Scientist: The target is an SMI1/KNR4 family protein from Gemmataceae.

Target sequence: MTETEWLTCEDPVPMLTLLGSCTAERKLRLFTVACARLVWDHFTDNVMREAVVAAERCADGVPWESELKQYCNAMYRLPVERSRATGMNGFTLWTADECAAYFTALKTTAAGCGLVKFSSGIAWPLAVTLTGARQPALIRDIFGNPFRPVTFRSTWRSPAVVELASRMYESRDFGAMPILGDALQDAGCDSTDVLEHCRGPGPHVRGCWAVDLVLDRI

Starting minibinder: PSKEERLFEAYQREEEKVDAKLEKLAKEYKEDPNMSPEEFLQRFAAKFRGVFQGLFKVYEEFEKQ

In silico complex, binder last:
Amino acid sequence: MTETEWLTCEDPVPMLTLLGSCTAERKLRLFTVACARLVWDHFTDNVMREAVVAAERCADGVPWESELKQYCNAMYRLPVERSRATGMNGFTLWTADECAAYFTALKTTAAGCGLVKFSSGIAWPLAVTLTGARQPALIRDIFGNPFRPVTFRSTWRSPAVVELASRMYESRDFGAMPILGDALQDAGCDSTDVLEHCRGPGPHVRGCWAVDLVLDRI
Amino acid sequence: PSKEERLFEAYQREEEKVDAKLEKLAKEYKEDPNMSPEEFLQRFAAKFRGVFQGLFKVYEEFEKQ
Repeated sequence: MTETEWLTCEDPVPMLTLLGSCTAERKLRLFTVACARLVWDHFTDNVMREAVVAAERCADGVPWESELKQYCNAMYRLPVERSRATGMNGFTLWTADECAAYFTALKTTAAGCGLVKFSSGIAWPLAVTLTGARQPALIRDIFGNPFRPVTFRSTWRSPAVVELASRMYESRDFGAMPILGDALQDAGCDSTDVLEHCRGPGPHVRGCWAVDLVLDRI
Repeated sequence: PSKEERLFEAYQREEEKVDAKLEKLAKEYKEDPNMSPEEFLQRFAAKFRGVFQGLFKVYEEFEKQ
């Protein structure tokens, strides 16, 4: 895959394959969480939403592996519990959309980048059906351009820059990304790649490569 | 290993069997210009419905004893 192909690709599978085993588990989990948030309204049970939120928090910090396994087990139990309550196969009670949403939420609790790669290969047709194929744009927001590494200078992390990035990250409202671009330029940032990303059309999510550089995250 | 950890691993083994089938279906969809996104989604859901016996077996072996 060439740089031009990366920038224009509409298939997440070859993009994730290019990133390979070098990809940090944090960013892969945040990508899977972003996919789950695209199908948020298709979740039938609050435990699915709670699992996605737990996976998101696990990506960012405190190792909550035992808590995440508990949510994963609760997710596995859902179809069995529905079957016991109704006397029917628990998956039969879900529509195809609801099965797809369940699968996506379940994958946010998975370990290892290998599972995320397989999930993204499976989830691409689901995204086209449910959400309009937004996965490549999310991959570009989170992982950037592997052909153009960015050197981020610590002197660009002014208090205003850090505060803007932190607020967007915590609220998940990235509407101020163009303002972050202006603040970075005022702090001395001359990276065209950084400034254009911040001022560009998005999307931006938790795990955005520019926000991660500001916040000094993997 | 704890009961919760053994349960997690047993469920994960059932999921891995499903993942292999779903990956094959996704490849067929990508290669078949006649399969609509709606048909793919229905076949995907059918694969999940077929997995129920494995998940129920894990539940019976580890949660009811």

Colleague: Every structure and outcome here is a computed prediction rather than a laboratory measurement.

Scientist: What does the binder mutation Y11N do?

Colleague: Its predicted effect is positive, so this variant becomes the template for the next step. Tyrosine rests against target Y76. The smaller asparagine keeps that contact and adds a hydrogen bond to target N73, which may contribute to the gain.

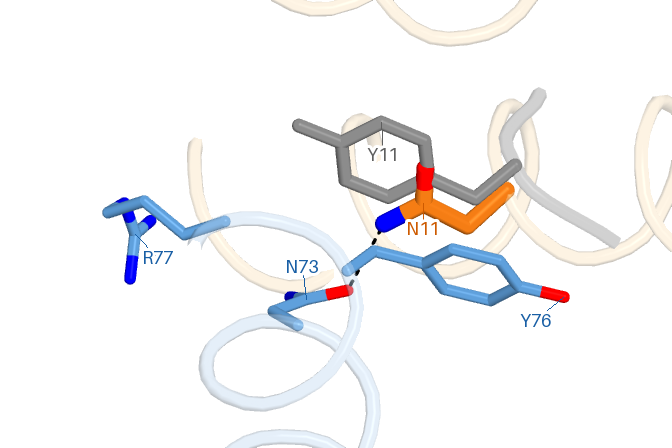
Y11N near target N73, Y76 and R77, with the old side chain gray, the new one orange and target residues blue. Here and below, any dashes link polar atoms that lie close in one sampled model; the description keeps to bonds found in a majority of the models.

Scientist: What about adding F40Y and F48I?

Colleague: The pair has a positive predicted effect, and both join the template. Either ring at binder position 40 lies against target P125. At 48, isoleucine keeps target F103 but trades F91 and Y102 for C99. It may fit this hydrophobic patch better, though neither mutation can be credited alone.

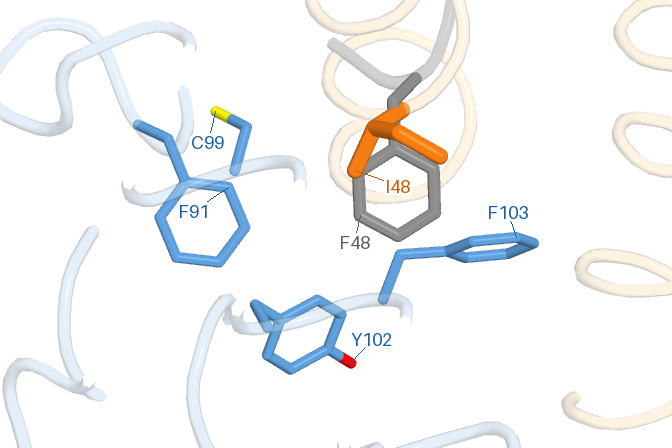
F48I among target F91, C99, Y102 and F103.

Scientist: And N11V with L41V?

Colleague: The predicted effect is strongly negative, so the template stays. Beforehand, binder N11 touches target Y76 and binder L41 touches target A96. Afterward, the binder cannot be placed reliably. Losing the amide or shortening the leucine could be responsible.

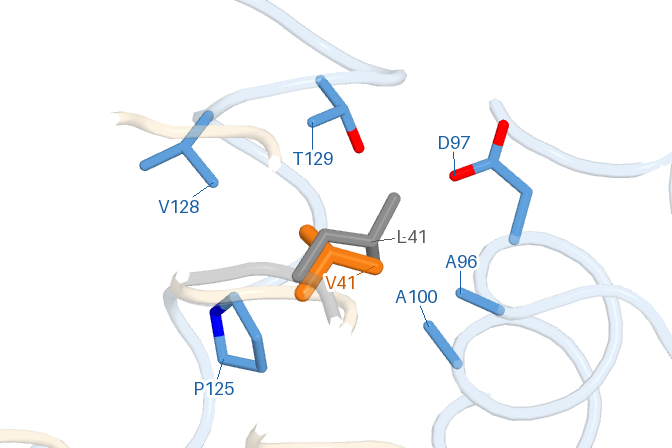
L41V with target A96, D97, A100 and T129.

Scientist: How does F52R fare?

Colleague: It is strongly negative in the prediction and is dropped. The phenylalanine, on the binder's second helix, nestles among target P79, F91, W94 and Y102, whereas arginine meets only target N89. That largely aromatic pocket probably suits a nonpolar ring much better than a charged chain.

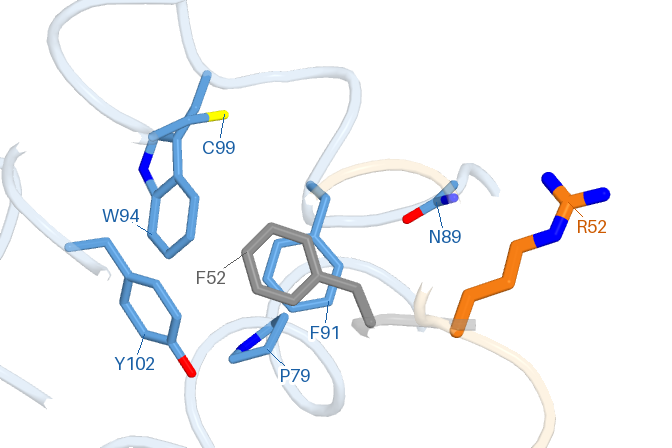
F52R among target P79, N89, F91, W94 and Y102.

Scientist: What happens with A45G?

Colleague: The computed effect is negative, and alanine stays. Its methyl group sits against target A96 and C99, while glycine only grazes A96. Glycine likely leaves a gap and may also loosen the binder's second helix.

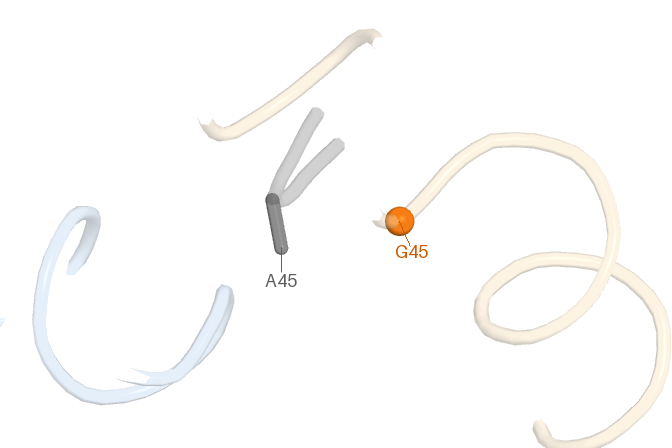
A45G, with the old binder laid onto the new pose.

Scientist: What does F8D do?

Colleague: It has a large negative predicted effect and is set aside. On the binder's first helix, F8 covers target K69, C72 and Y76. Aspartate offers only a salt bridge to K69, and binder E15 stops packing against target Y76 and L106. The charge pair apparently cannot replace that packing.

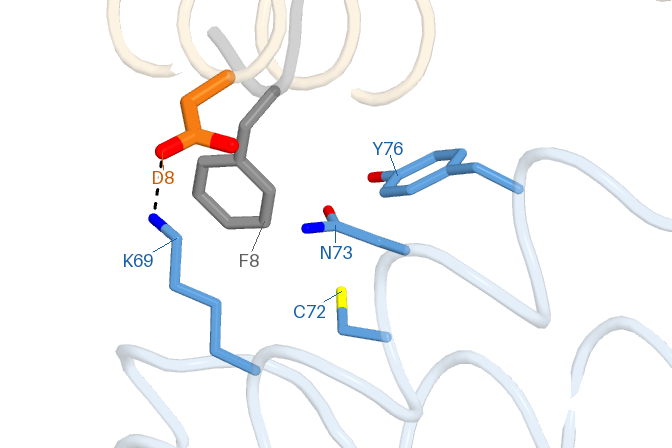
F8D beside target K69, C72, N73 and Y76.

Scientist: And R49P?

Colleague: The prediction is strongly negative, so arginine remains. It hydrogen-bonds to the backbone of target W94 and leans on C99, while proline touches target N89 instead. Proline cannot donate that bond and tends to distort helices, and either could explain the loss.

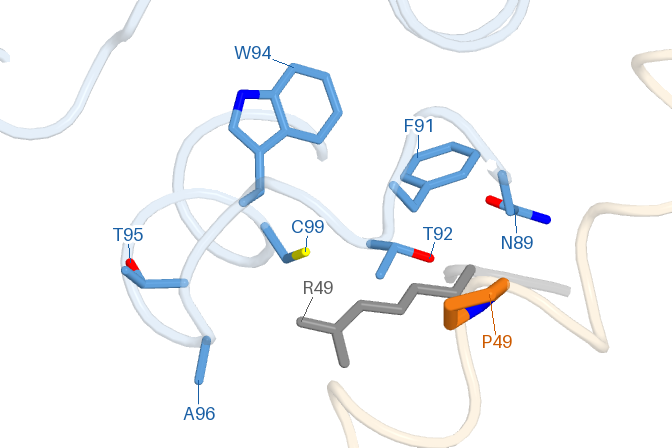
R49P near target N89, F91, W94 and C99.

Scientist: Suppose the step combines F44M and F52E?

Colleague: Their predicted effect is negative, and neither is kept. Methionine at 44 retains target P125 but loses A100 and F103. Glutamate at 52 keeps target P79 and F91 and hydrogen-bonds to S83 and N89, but gives up W94 and Y102. Lost aromatic packing is a plausible cause at either position.

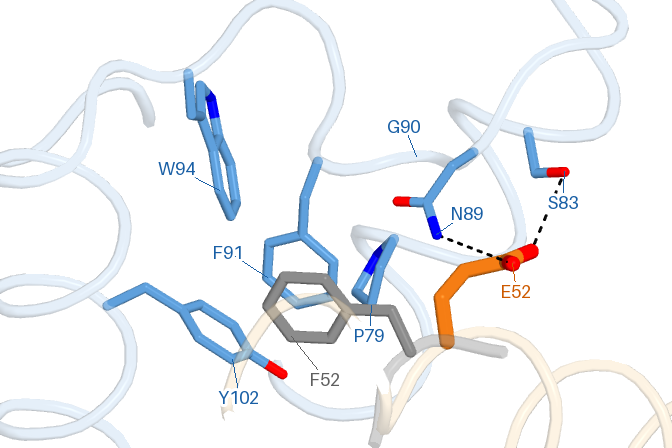
F52E among target P79, S83, N89, F91, W94 and Y102.

Scientist: How about F8I with F56Y?

Colleague: Together they have a strongly negative computed effect, leaving the template unchanged. Isoleucine at 8 holds target K69 but loses C72 and Y76. Tyrosine at 56 keeps target V80 and S83 and adds F91. The contacts point toward position 8, although this step does not separate the two.

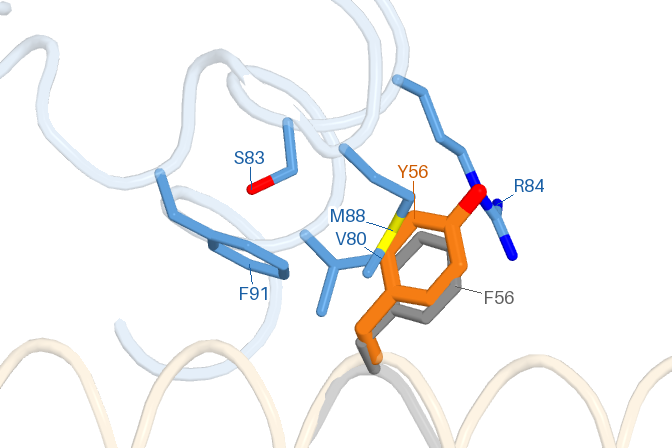
F56Y beside target V80, S83 and F91.

Scientist: What comes of F8L with Y40F?

Colleague: A negative predicted effect, so both are discarded. Leucine at 8 keeps target K69 and C72 but exchanges Y76 for N73. Binder position 40, back to its starting phenylalanine, still meets target P125. The missing ring at 8 may matter, but so might the missing hydroxyl at 40.

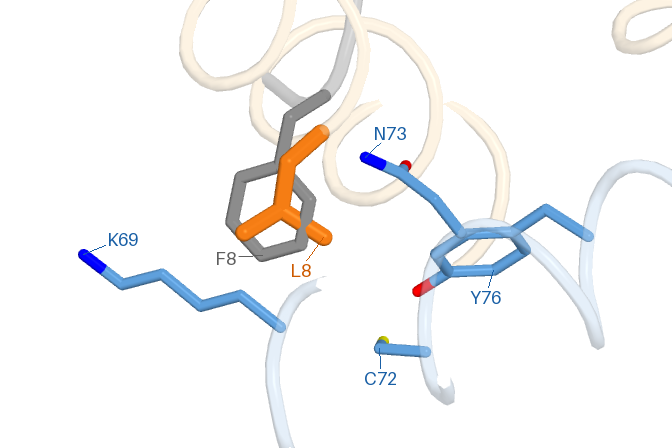
F8L beside target K69, C72, N73 and Y76.

Scientist: And N11D?

Colleague: Its predicted effect is strongly negative, and asparagine stays. Binder N11 lies against target Y76, but with aspartate no dependable arrangement of the complex emerges. The two side chains are nearly the same size, so the likely trouble is the added charge or the lost hydrogen-bond donor.

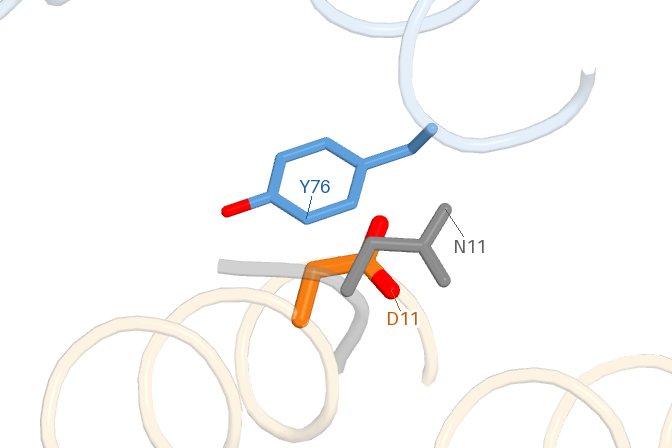
N11D next to target Y76.

Scientist: What about F8L with K30P?

Colleague: This step is strongly negative in the prediction and is not carried forward. Binder position 8 loses its hold on target K69, C72 and Y76, and position 30 loses its salt bridge to target D11. The whole binder shifts, with its E15 now pairing with target K69. Proline may disturb the first helix, compounding the loss of the ring.

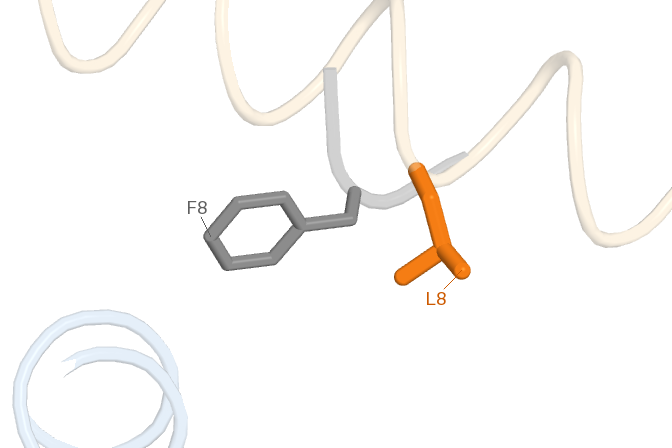
F8L, with the old binder superimposed on the new pose.

Scientist: How do K30R and F56W compare with the template?

Colleague: Their predicted effect is neutral, so the template stands. Arginine at 30 replaces the salt bridge to target D11 with a contact to V13. Tryptophan at 56 keeps target V80 and loses S83. That salt bridge seems dispensable, unless the mutations offset each other.

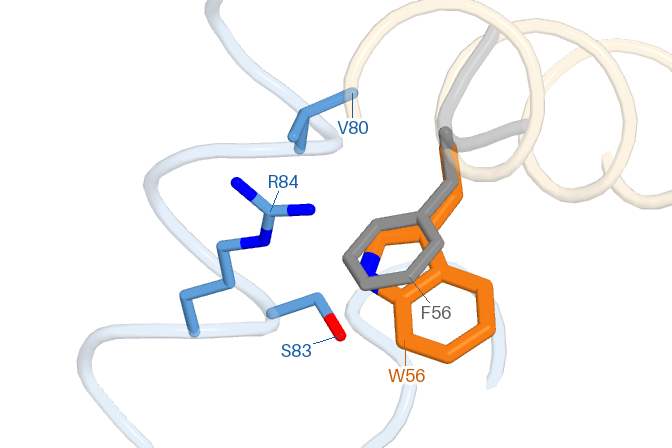
F56W near target V80, S83 and R84.

Scientist: What does E23N do?

Colleague: The prediction is essentially unchanged, and glutamate stays. It only brushes target G121, and asparagine finds no lasting partner, so this position probably contributes little to the interface.

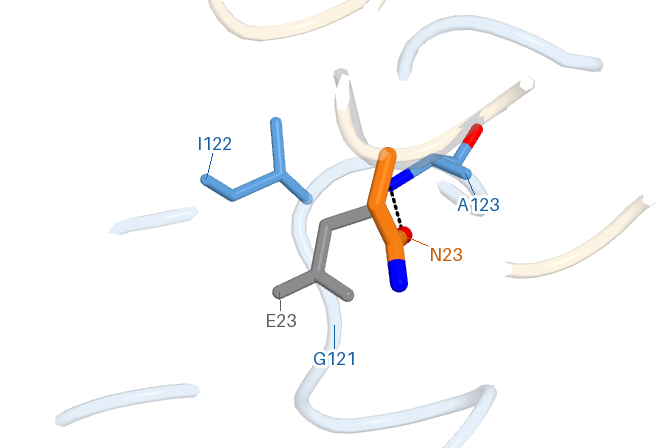
E23N near target G121, I122 and A123.

Scientist: And V51F with F56Y?

Colleague: The predicted effect is positive, and both enter the template. Valine at 51 has no consistent target contact, whereas phenylalanine reaches target Y76 and L106. Tyrosine at 56 leaves target V80, keeps S83 and gains R84, M88 and F91. Binder R49 also adds a hydrogen bond to the backbone of target F91. Broader packing plausibly explains the gain, but neither mutation appears alone.

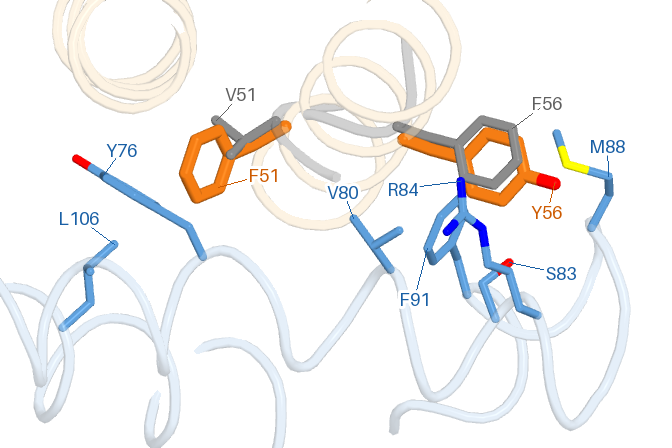
V51F and F56Y with target Y76, S83, R84, M88, F91 and L106.

Scientist: What about E15D with E38N?

Colleague: They are neutral in the prediction and are not adopted. Aspartate at 15 preserves the hydrogen bond to target Y76 and the salt bridge to K107, while its packing moves from L106 to Y76. Binder position 38 loses only a glancing contact with target T129. Keeping the polar links may be why little changes.

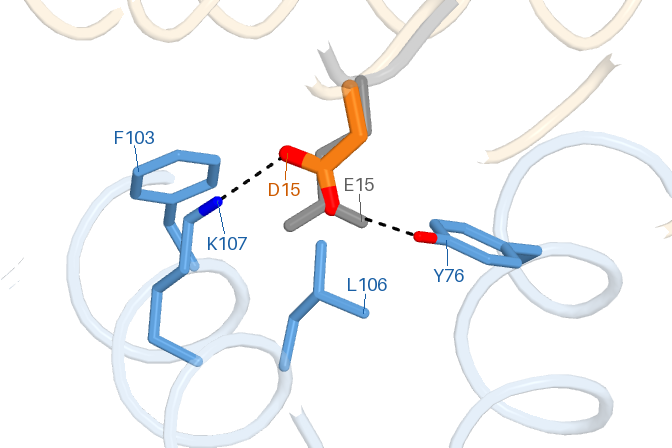
E15D among target Y76, F103, L106 and K107.

Scientist: Which variant ranks highest overall?

Colleague: The one carrying Y11N, F40Y, F48I, V51F and F56Y. It is predicted to be far better than the start, and its interface is modelled with confidence.

Its sequence: PSKEERLFEANQREEEKVDAKLEKLAKEYKEDPNMSPEEYLQRFAAKIRGFFQGLYKVYEEFEKQ

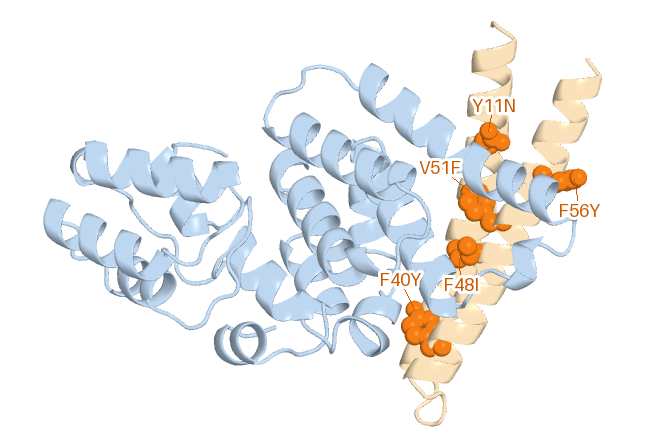
The whole final complex, with the target pale blue, the binder pale orange and side chains that differ from the start as orange spheres.

Scientist: So what does this target want from a binder?

Colleague: The predictions favor broad hydrophobic packing supported by a few polar links. On the binder's first helix, they favor phenylalanine at 8 and the neutral amide of asparagine at 11, both against target Y76. An acidic residue at 15 links target Y76 and K107, and either length appears tolerated.

On the second helix, they favor F52 in the pocket formed by target P79, F91, W94 and Y102, alanine at 45 against target A96 and C99, and arginine at 49 bonding to the target backbone. Binder Y40, L41, F44, I48, F51 and Y56 extend the packing, though their support comes only from paired mutations. Binder positions 23 and 38 seem more forgiving.

The predictions argue against putting a charge at binder positions 8, 11 or 52, swapping the ring at 8 for an aliphatic chain, or placing glycine or proline where the helices meet the target.